# Fitting a helical minibinder to a LytTR domain

A phenylalanine on a beta strand marks this site, with valine, methionine and other aromatic side chains nearby and polar loops at the rim. It belongs to the target, a LytTR family DNA-binding domain-containing protein from Prevotellaceae.

The target sequence, possibly one domain of the protein: MKQDELLDFGEDSRQSPYVARDGFFVKTDEKWEKVRYDEILWVRAFENGSVMFLTDERSLMVNHRLWRIEEMLQEHKNFVRINRSEIVNLDAVDGFEGNCYYIGKNPLYATGDYRQRMEGVFVKAKQQ

The starting binder, 63 residues long: DDAAEEMFQAGRRFLRRLLRKKKAGEPFTIEEKQLVGLVVRYLEKVYAKRGLPFPEDWRRLAQ

Backbone model:
Amino acid sequence: MKQDELLDFGEDSRQSPYVARDGFFVKTDEKWEKVRYDEILWVRAFENGSVMFLTDERSLMVNHRLWRIEEMLQEHKNFVRINRSEIVNLDAVDGFEGNCYYIGKNPLYATGDYRQRMEGVFVKAKQQ
Amino acid sequence: DDAAEEMFQAGRRFLRRLLRKKKAGEPFTIEEKQLVGLVVRYLEKVYAKRGLPFPEDWRRLAQ
Repeated sequence: MKQDELLDFGEDSRQSPYVARDGFFVKTDEKWEKVRYDEILWVRAFENGSVMFLTDERSLMVNHRLWRIEEMLQEHKNFVRINRSEIVNLDAVDGFEGNCYYIGKNPLYATGDYRQRMEGVFVKAKQQ
Repeated sequence: DDAAEEMFQAGRRFLRRLLRKKKAGEPFTIEEKQLVGLVVRYLEKVYAKRGLPFPEDWRRLAQ
């Protein structure tokens, strides 16, 4: 019977990493910092890493390429990669026209093969 | 470590390019306008941590 082995947590060192429900860790200049999903407004590729634009006018230069950040966000359907350089949080979009989506005063353009991901994505009020 | 140093040097190249564009009267792209402030702030922190004087003309790029 293996009941005693199932209850002995102190001796089994093989454990999967903990996955936080509300965010994940990113590497900045010298440390791993937690970012919460609800504080991420949009992400932009920058050189060998990315810039994460956060609430309260904060931002982080992170040592992860955009595709890696996209991978960390893939289970959260409100995050959409809209071009080669940018992932947007749909909840942060406060206006749009054509292929241009605004987060505050920042225009972000859905382009190329990514443009289709944004087609019809928002519920719009009915026009009369 | 290597990624952090690469990012530091990339940030420096970015600000050097923007300073050349400003001196030449060339407008910044939308992307450059969105990034300049945060790259300046990032590099200010790294320079301070390393005990290096941060160039004033770079600081002015964020204004």

However plausible, the structures and binding effects here were all computed, not measured.

Two binder helices met the target, with Met7, Phe14, Leu35 and Val39 gathered around that phenylalanine, target Phe46. Each trial mutated the parent, meaning the best binder up to that point.

## The helices around target Phe46 and Met61

In trial 1, Ala3Ile/Ala4Val/Met7Ile/Tyr42Arg appeared to compromise predicted binding. In the parent, Met7 lay against target Phe46, Gly49 and Met61, and Tyr42 also leaned on that methionine. The variant could not be placed reliably on the target. Disturbing both neighbors of target Met61 may have been the problem, though no mutation was isolated.

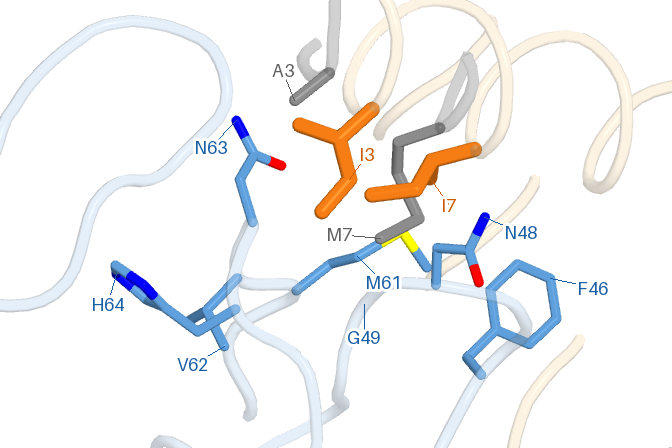
Met7Ile and Ala3Ile, with old side chains in gray and new ones in orange, near target Phe46, Asn48, Met61 and Asn63 in blue. These views use one predicted model apiece and draw its polar contacts as dashes; the text follows the consensus of the predictions, so the two can differ.

The computed affinity of Met7Ser/Leu38Asn/Val46Arg/Lys49Thr, in trial 2, was far below the parent's. Binder Leu38 had covered target Val51, Phe53, Ser59 and Met61, while Lys49 had formed salt bridges with target Asp29 and Glu30. No dependable pose emerged. Serine and asparagine are poor substitutes for greasy side chains, so lost hydrophobic packing was a likely contributor.

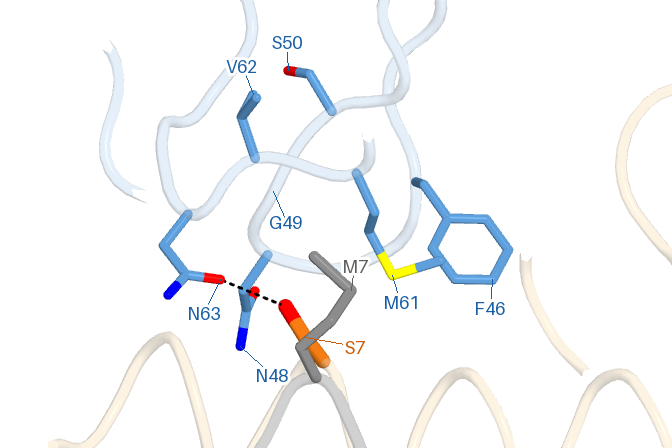
Met7Ser beside target Phe46, Gly49 and Met61.

For trial 3, the predicted effect of Ala3Leu/Glu6Phe/Phe14Ile was strongly unfavorable. The parent's Glu6 and the backbone of its Ala3 had hydrogen-bonded to target Asn48, and Phe14 had rested on target Phe46. The variant's placement was uncertain, leaving both added bulk by the loop and the missing ring at position 14 as suspects.

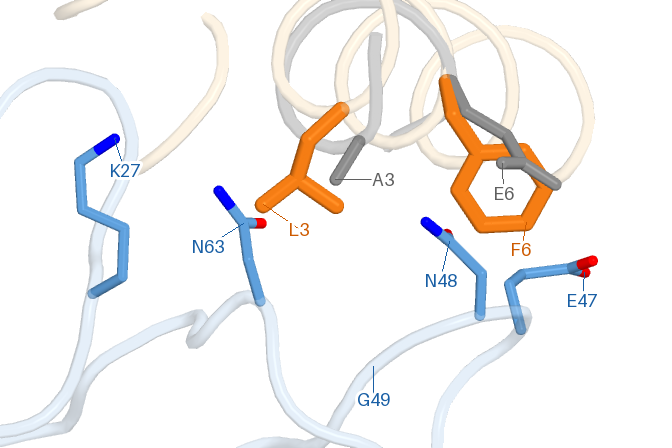
Ala3Leu and Glu6Phe, overlaid on the parent's pose, near target Glu47, Asn48 and Asn63.

In trial 4, Ala3His/Leu38Trp/Val46His appeared to weaken modelled binding severely. Binder Ala3 had sat against target Asn63, and Leu38 against the strands around target Val51. Both replacements were larger, which suggests crowding, but there was no trustworthy complex in which to check.

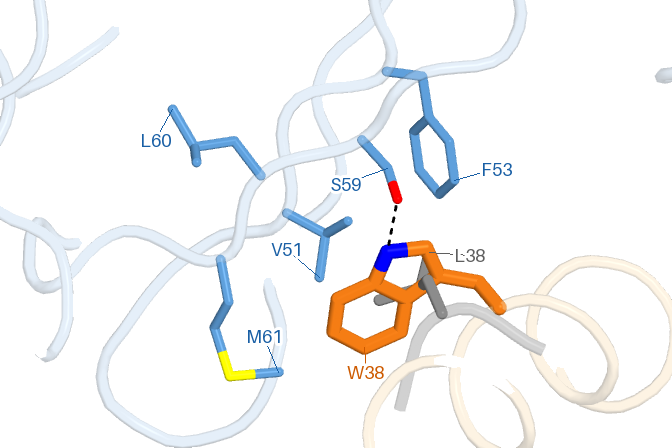
Leu38Trp over target Val51, Phe53, Ser59 and Met61.

Trial 5's Glu6Arg variant had about the same predicted affinity as the parent and was not kept. The glutamate's hydrogen bond to target Asn48 gave way to a glancing contact. That bond was probably worth little, as is common where water can compete.

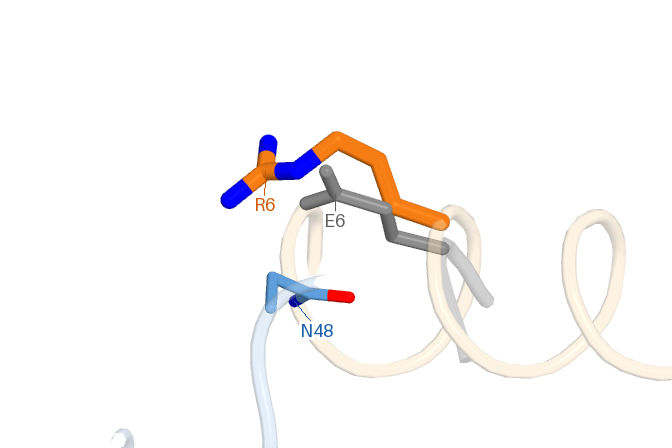
Glu6Arg next to target Asn48.

The computed effect of Tyr42Ser, in trial 6, was unfavorable. The tyrosine had packed against target Met61, and with serine the binder had no convincing pose. Aromatic rings pair well with methionine, and serine was probably too short and polar to substitute.

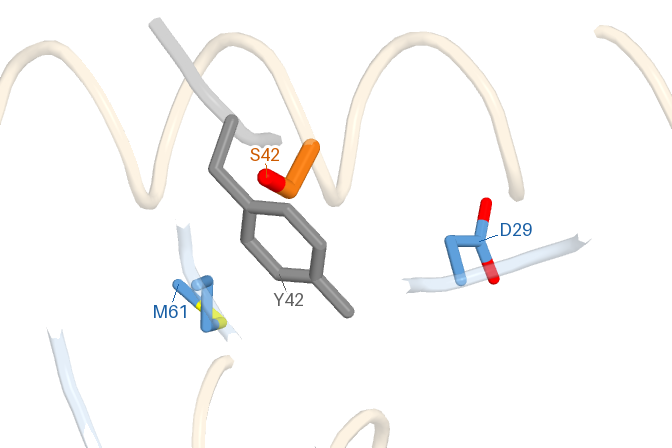
Tyr42Ser with target Asp29 and Met61.

In trial 7, Ala4Tyr/Ala10Asn/Ile30Leu was predicted to damage binding badly. Binder Ala10 had nestled against target Glu47, Ala4 had grazed target Asp29 and Asn63, and Ile30 had just reached target Pro107. Enlarging the alanines may have held helix 1 away, although the new arrangement was too uncertain to tell.

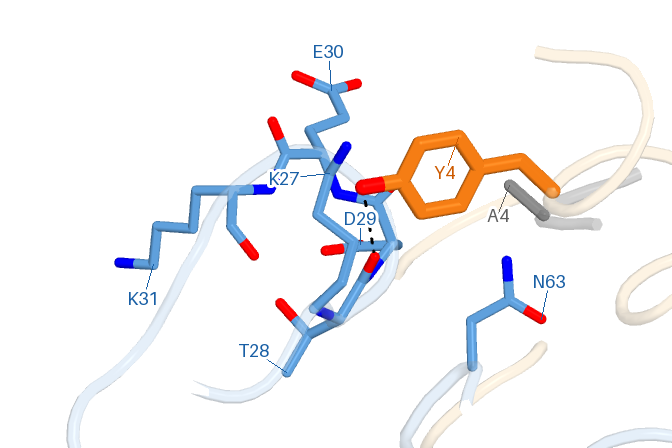
Ala4Tyr near target Asn63 and the stretch from Lys27 to Lys31.

Gly11Ala/Val46Ala/Ala48Pro showed higher computed affinity in trial 8 and became the parent. Binder Ala11 brushed target Met61 as well as Phe46, Ala46 stayed in faint contact with target Asp29, and Pro48 made no lasting contact. Binder Tyr42 gained packing against target Asp29. Alanine favors a helix more than glycine does, so a steadier helix 1 is one possible explanation, but the credit belongs to the set.

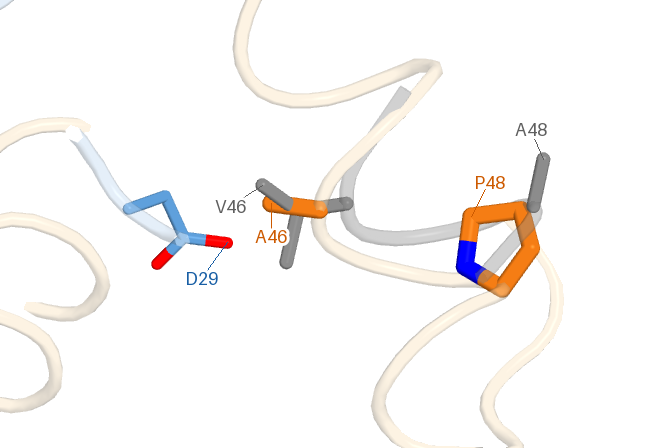
Val46Ala and Ala48Pro, shown with target Asp29.

## The flanks at target Trp42 and Asp29

Trial 9 put the predicted effect of Phe14Trp/Gln34Arg/Lys49His/Arg50Asn as very unfavorable. Binder Trp14 still met target Phe46, and Arg34 traded a hydrogen bond to target Arg44 for one to Asn106 while touching target Trp42 and Phe53. However, the salt bridges from binder Lys49 and Arg50 to target Glu30 and Asp29, respectively, vanished. Binder Ala3 also lost its backbone hydrogen bond, and Glu31 came near the similarly charged target Glu86. These polar costs plausibly outweighed the new contacts.

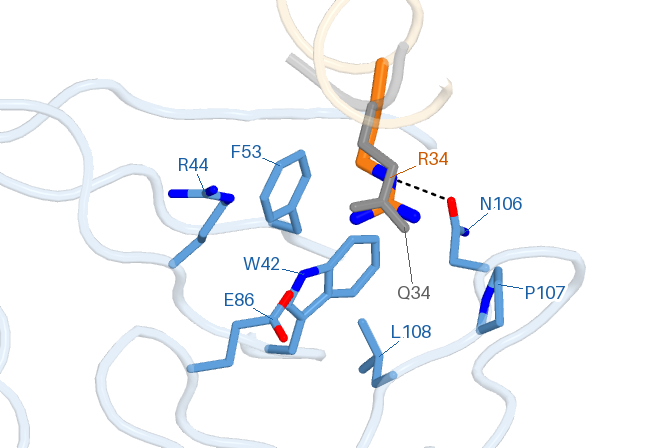
Gln34Arg among target Trp42, Arg44, Phe53 and Asn106.

In trial 10, Gln34Leu appeared to boost modelled binding and was carried forward. Glutamine had touched target Trp42 and hydrogen-bonded to Arg44, whereas leucine lay against both target Trp42 and Phe53. A nonpolar side chain on two rings seemingly repaid the lost bond, even though binder Leu35 slipped off target Val51.

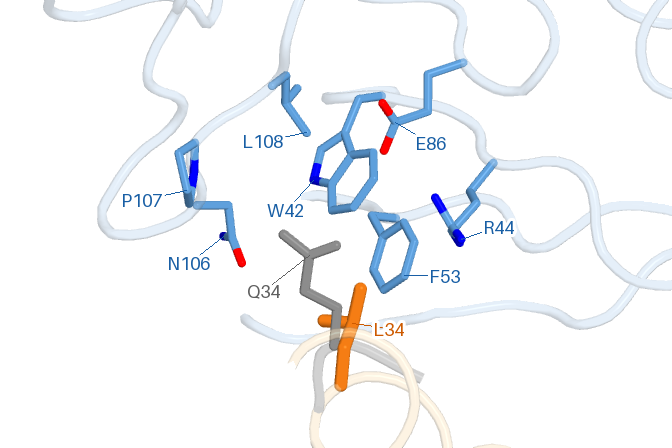
Gln34Leu facing target Trp42, Arg44 and Phe53.

The Arg50His variant of trial 11 had lower predicted affinity than its parent. Arginine had made a salt bridge with target Asp29, but histidine, shorter and mostly uncharged, found no steady partner. Binder Leu38 also lost its packing on target Phe53. This single mutation suggested that the charge pair was useful.

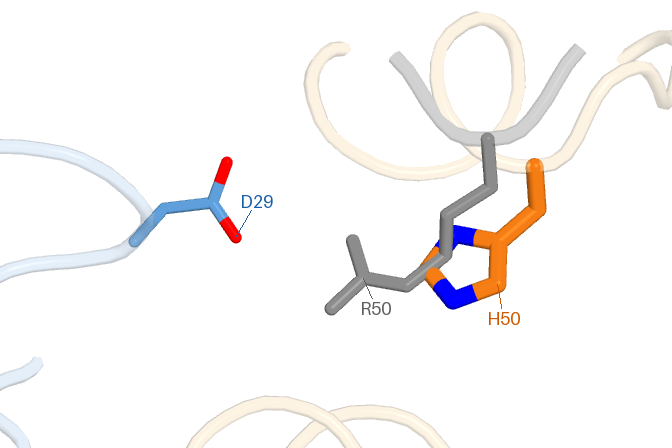
Arg50His opposite target Asp29.

## Helix 1 along the target's Asn48 loop

Glu6Arg returned in trial 12, and its computed effect was essentially null. Packing against target Asn48 dwindled to a light touch, again suggesting that binder position 6 contributed little. The parent kept its glutamate.

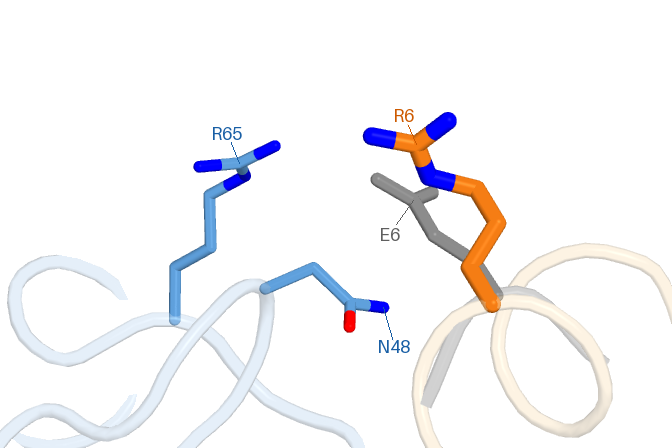
Glu6Arg with target Asn48 and Arg65.

In trial 13, Ala4Gly/Glu6Pro/Phe14Ser appeared to cut predicted binding sharply. Binder Ser14 still contacted target Phe46, but had no ring to offer. The binder also lost Ala3's backbone bond to target Asn48, Met7's contact with target Gly49 and Leu34's with target Trp42. A salt bridge gained between binder Arg13 and target Glu47 did not compensate. Glycine and proline may additionally have loosened the start of helix 1.

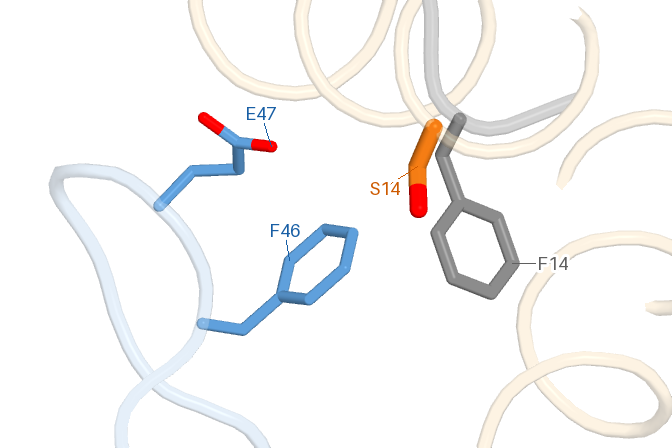
Phe14Ser beside target Phe46 and Glu47.

Modelled affinity was far lower than the parent's for Ala3Tyr/Met7His/Leu35Asn/Tyr42Arg, in trial 14. Binder Met7, Leu35 and Tyr42 had between them covered target Phe46 and Met61, and all became more polar, while position 3 grew bulky beside target Asn48. No reliable pose was found, so a mismatch with the hydrophobic patch remains an inference.

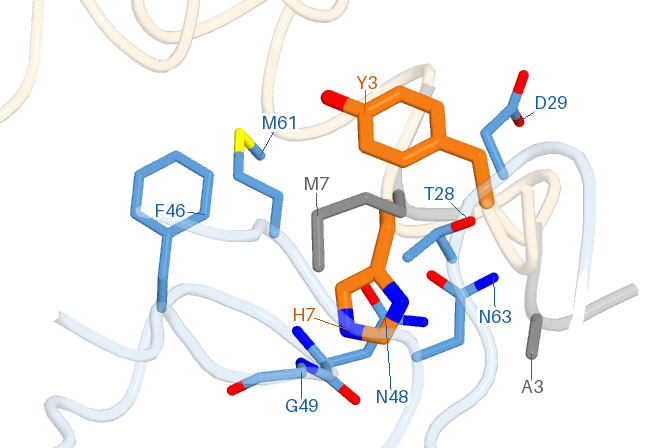
Met7His and Ala3Tyr, overlaid on the parent's pose, near target Phe46, Asn48, Met61 and Asn63.

## The strands under helix 2, and the rim

In trial 15, the predicted effect of Leu38Pro was favorable, and it joined the parent. Leucine had by then packed only on target Phe53, whereas proline settled against target Val51 and Ser59. Binder Val39 also gained contact with target Met61, and Arg41 hydrogen-bonded to target Ser59. Proline usually strains a helix, but here its compactness may have let the neighbors approach.

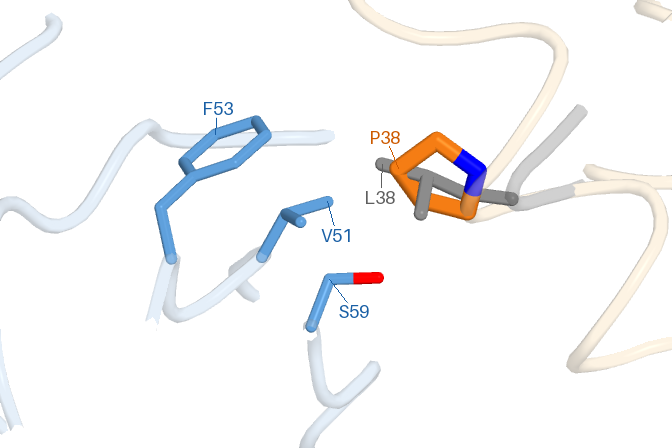
Leu38Pro over target Val51, Phe53 and Ser59.

Glu6Arg/Arg20Ala/Leu34Gln/Pro53Thr appeared to improve computed binding in trial 16, and all four mutations were kept. The restored binder Gln34 touched target Trp42 but gave up Phe53, Arg6 only skimmed target Asn48, and binder positions 20 and 53 had no steady contact before or after. Binder Ala3 gained packing on target Asn63 and Ile30 on target Pro107, while Met7 lost contact with target Asn48 and Lys49 a salt bridge to target Asp29. These contacts do not clearly explain the gain, or show that glutamine itself beat leucine.

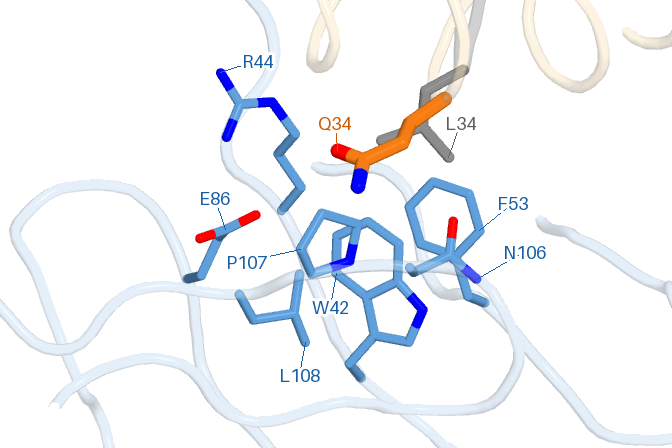
Leu34Gln among target Trp42, Arg44, Phe53 and Pro107.

In trial 17, Pro38Ala roughly matched the parent's predicted affinity, and proline stayed. It had packed against target Val51, Phe53 and Ser59, which alanine hardly reached. Small size at binder position 38 therefore seemed more important than the proline ring, consistent with leucine faring worse.

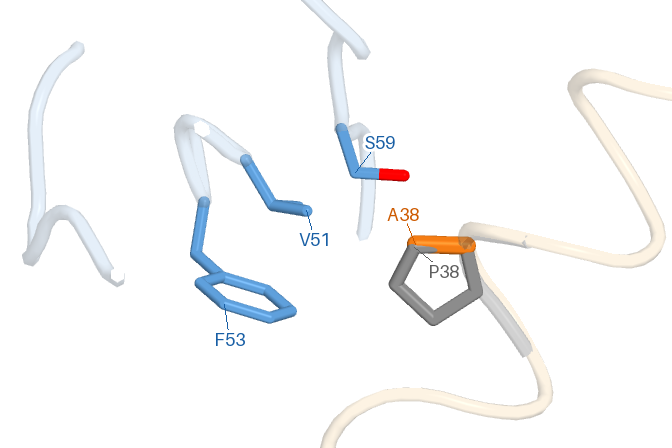
Pro38Ala above target Val51, Phe53 and Ser59.

The modelled effect of Ile30Val, in trial 18, was close to null, and it was not adopted. Both side chains rested on target Pro107, so the extra carbon seemed dispensable. A new salt bridge from binder Asp1 to target Lys27 brought no evident benefit.

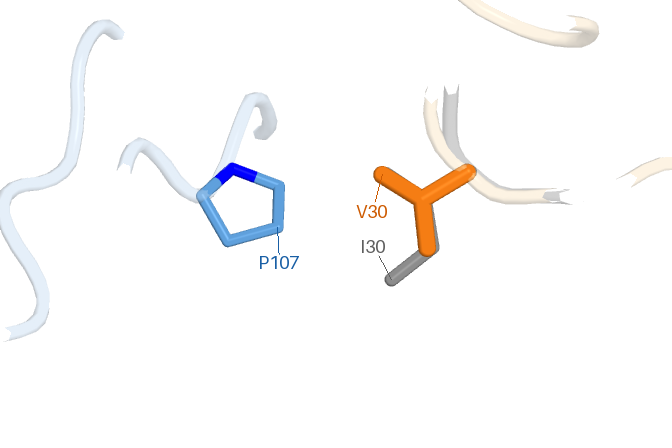
Ile30Val against target Pro107.

In trial 19, Ala4Val appeared neutral for predicted binding, leaving the parent unchanged. Valine packed on target Asp29, which alanine had only grazed. Binder Tyr42 gained a hydrogen bond to that aspartate, and Arg13 a salt bridge to target Glu47. In exchange, binder Arg50 lost its bridge to target Asp29 and Ala3 its packing on target Asn63, so the changes may have cancelled.

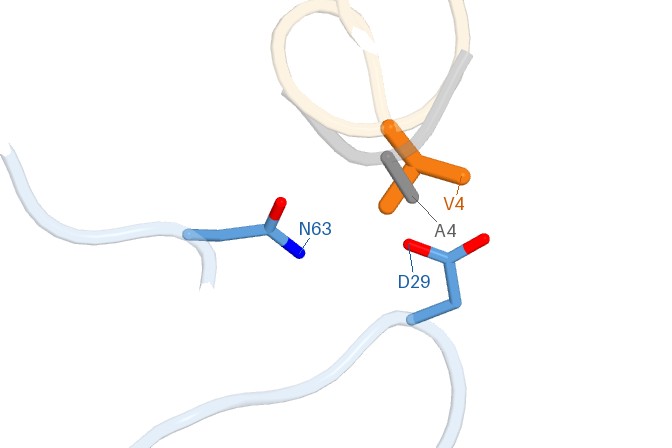
Ala4Val near target Asp29 and Asn63.

## The whole interface

The best design came from trial 16 and was predicted to bind far better than the start. It carried Glu6Arg/Gly11Ala/Arg20Ala/Leu38Pro/Val46Ala/Ala48Pro/Pro53Thr, with position 34 back at glutamine.

Its sequence: DDAAERMFQAARRFLRRLLAKKKAGEPFTIEEKQLVGPVVRYLEKAYPKRGLTFPEDWRRLAQ

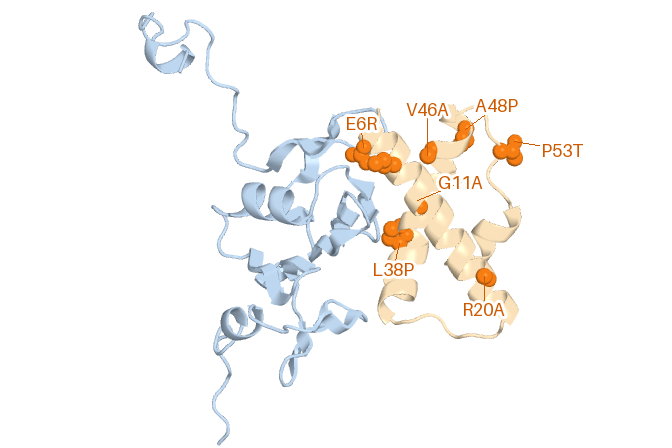
The final complex, with the target in pale blue, the binder in pale orange and side chains that differ from the start as orange spheres.

The predictions favored a hydrophobic cover for target Phe46 and Met61, made of binder Met7, Phe14, Leu35, Val39 and Tyr42, although only Tyr42 was tested alone. They also favored a compact proline or alanine at binder position 38 and an arginine at 50 to reach target Asp29. At binder position 34, beside target Trp42, leucine won the direct comparison, but glutamine served in the best design. Position 30 accepted isoleucine or valine, and position 6 either charge.

The models argued against shrinking binder Tyr42 to serine or swapping Arg50 for histidine. On the weaker evidence of combined mutations, they also discouraged polar replacements in the hydrophobic cover, bulky side chains at binder positions 3 and 38, and helix breakers early in helix 1.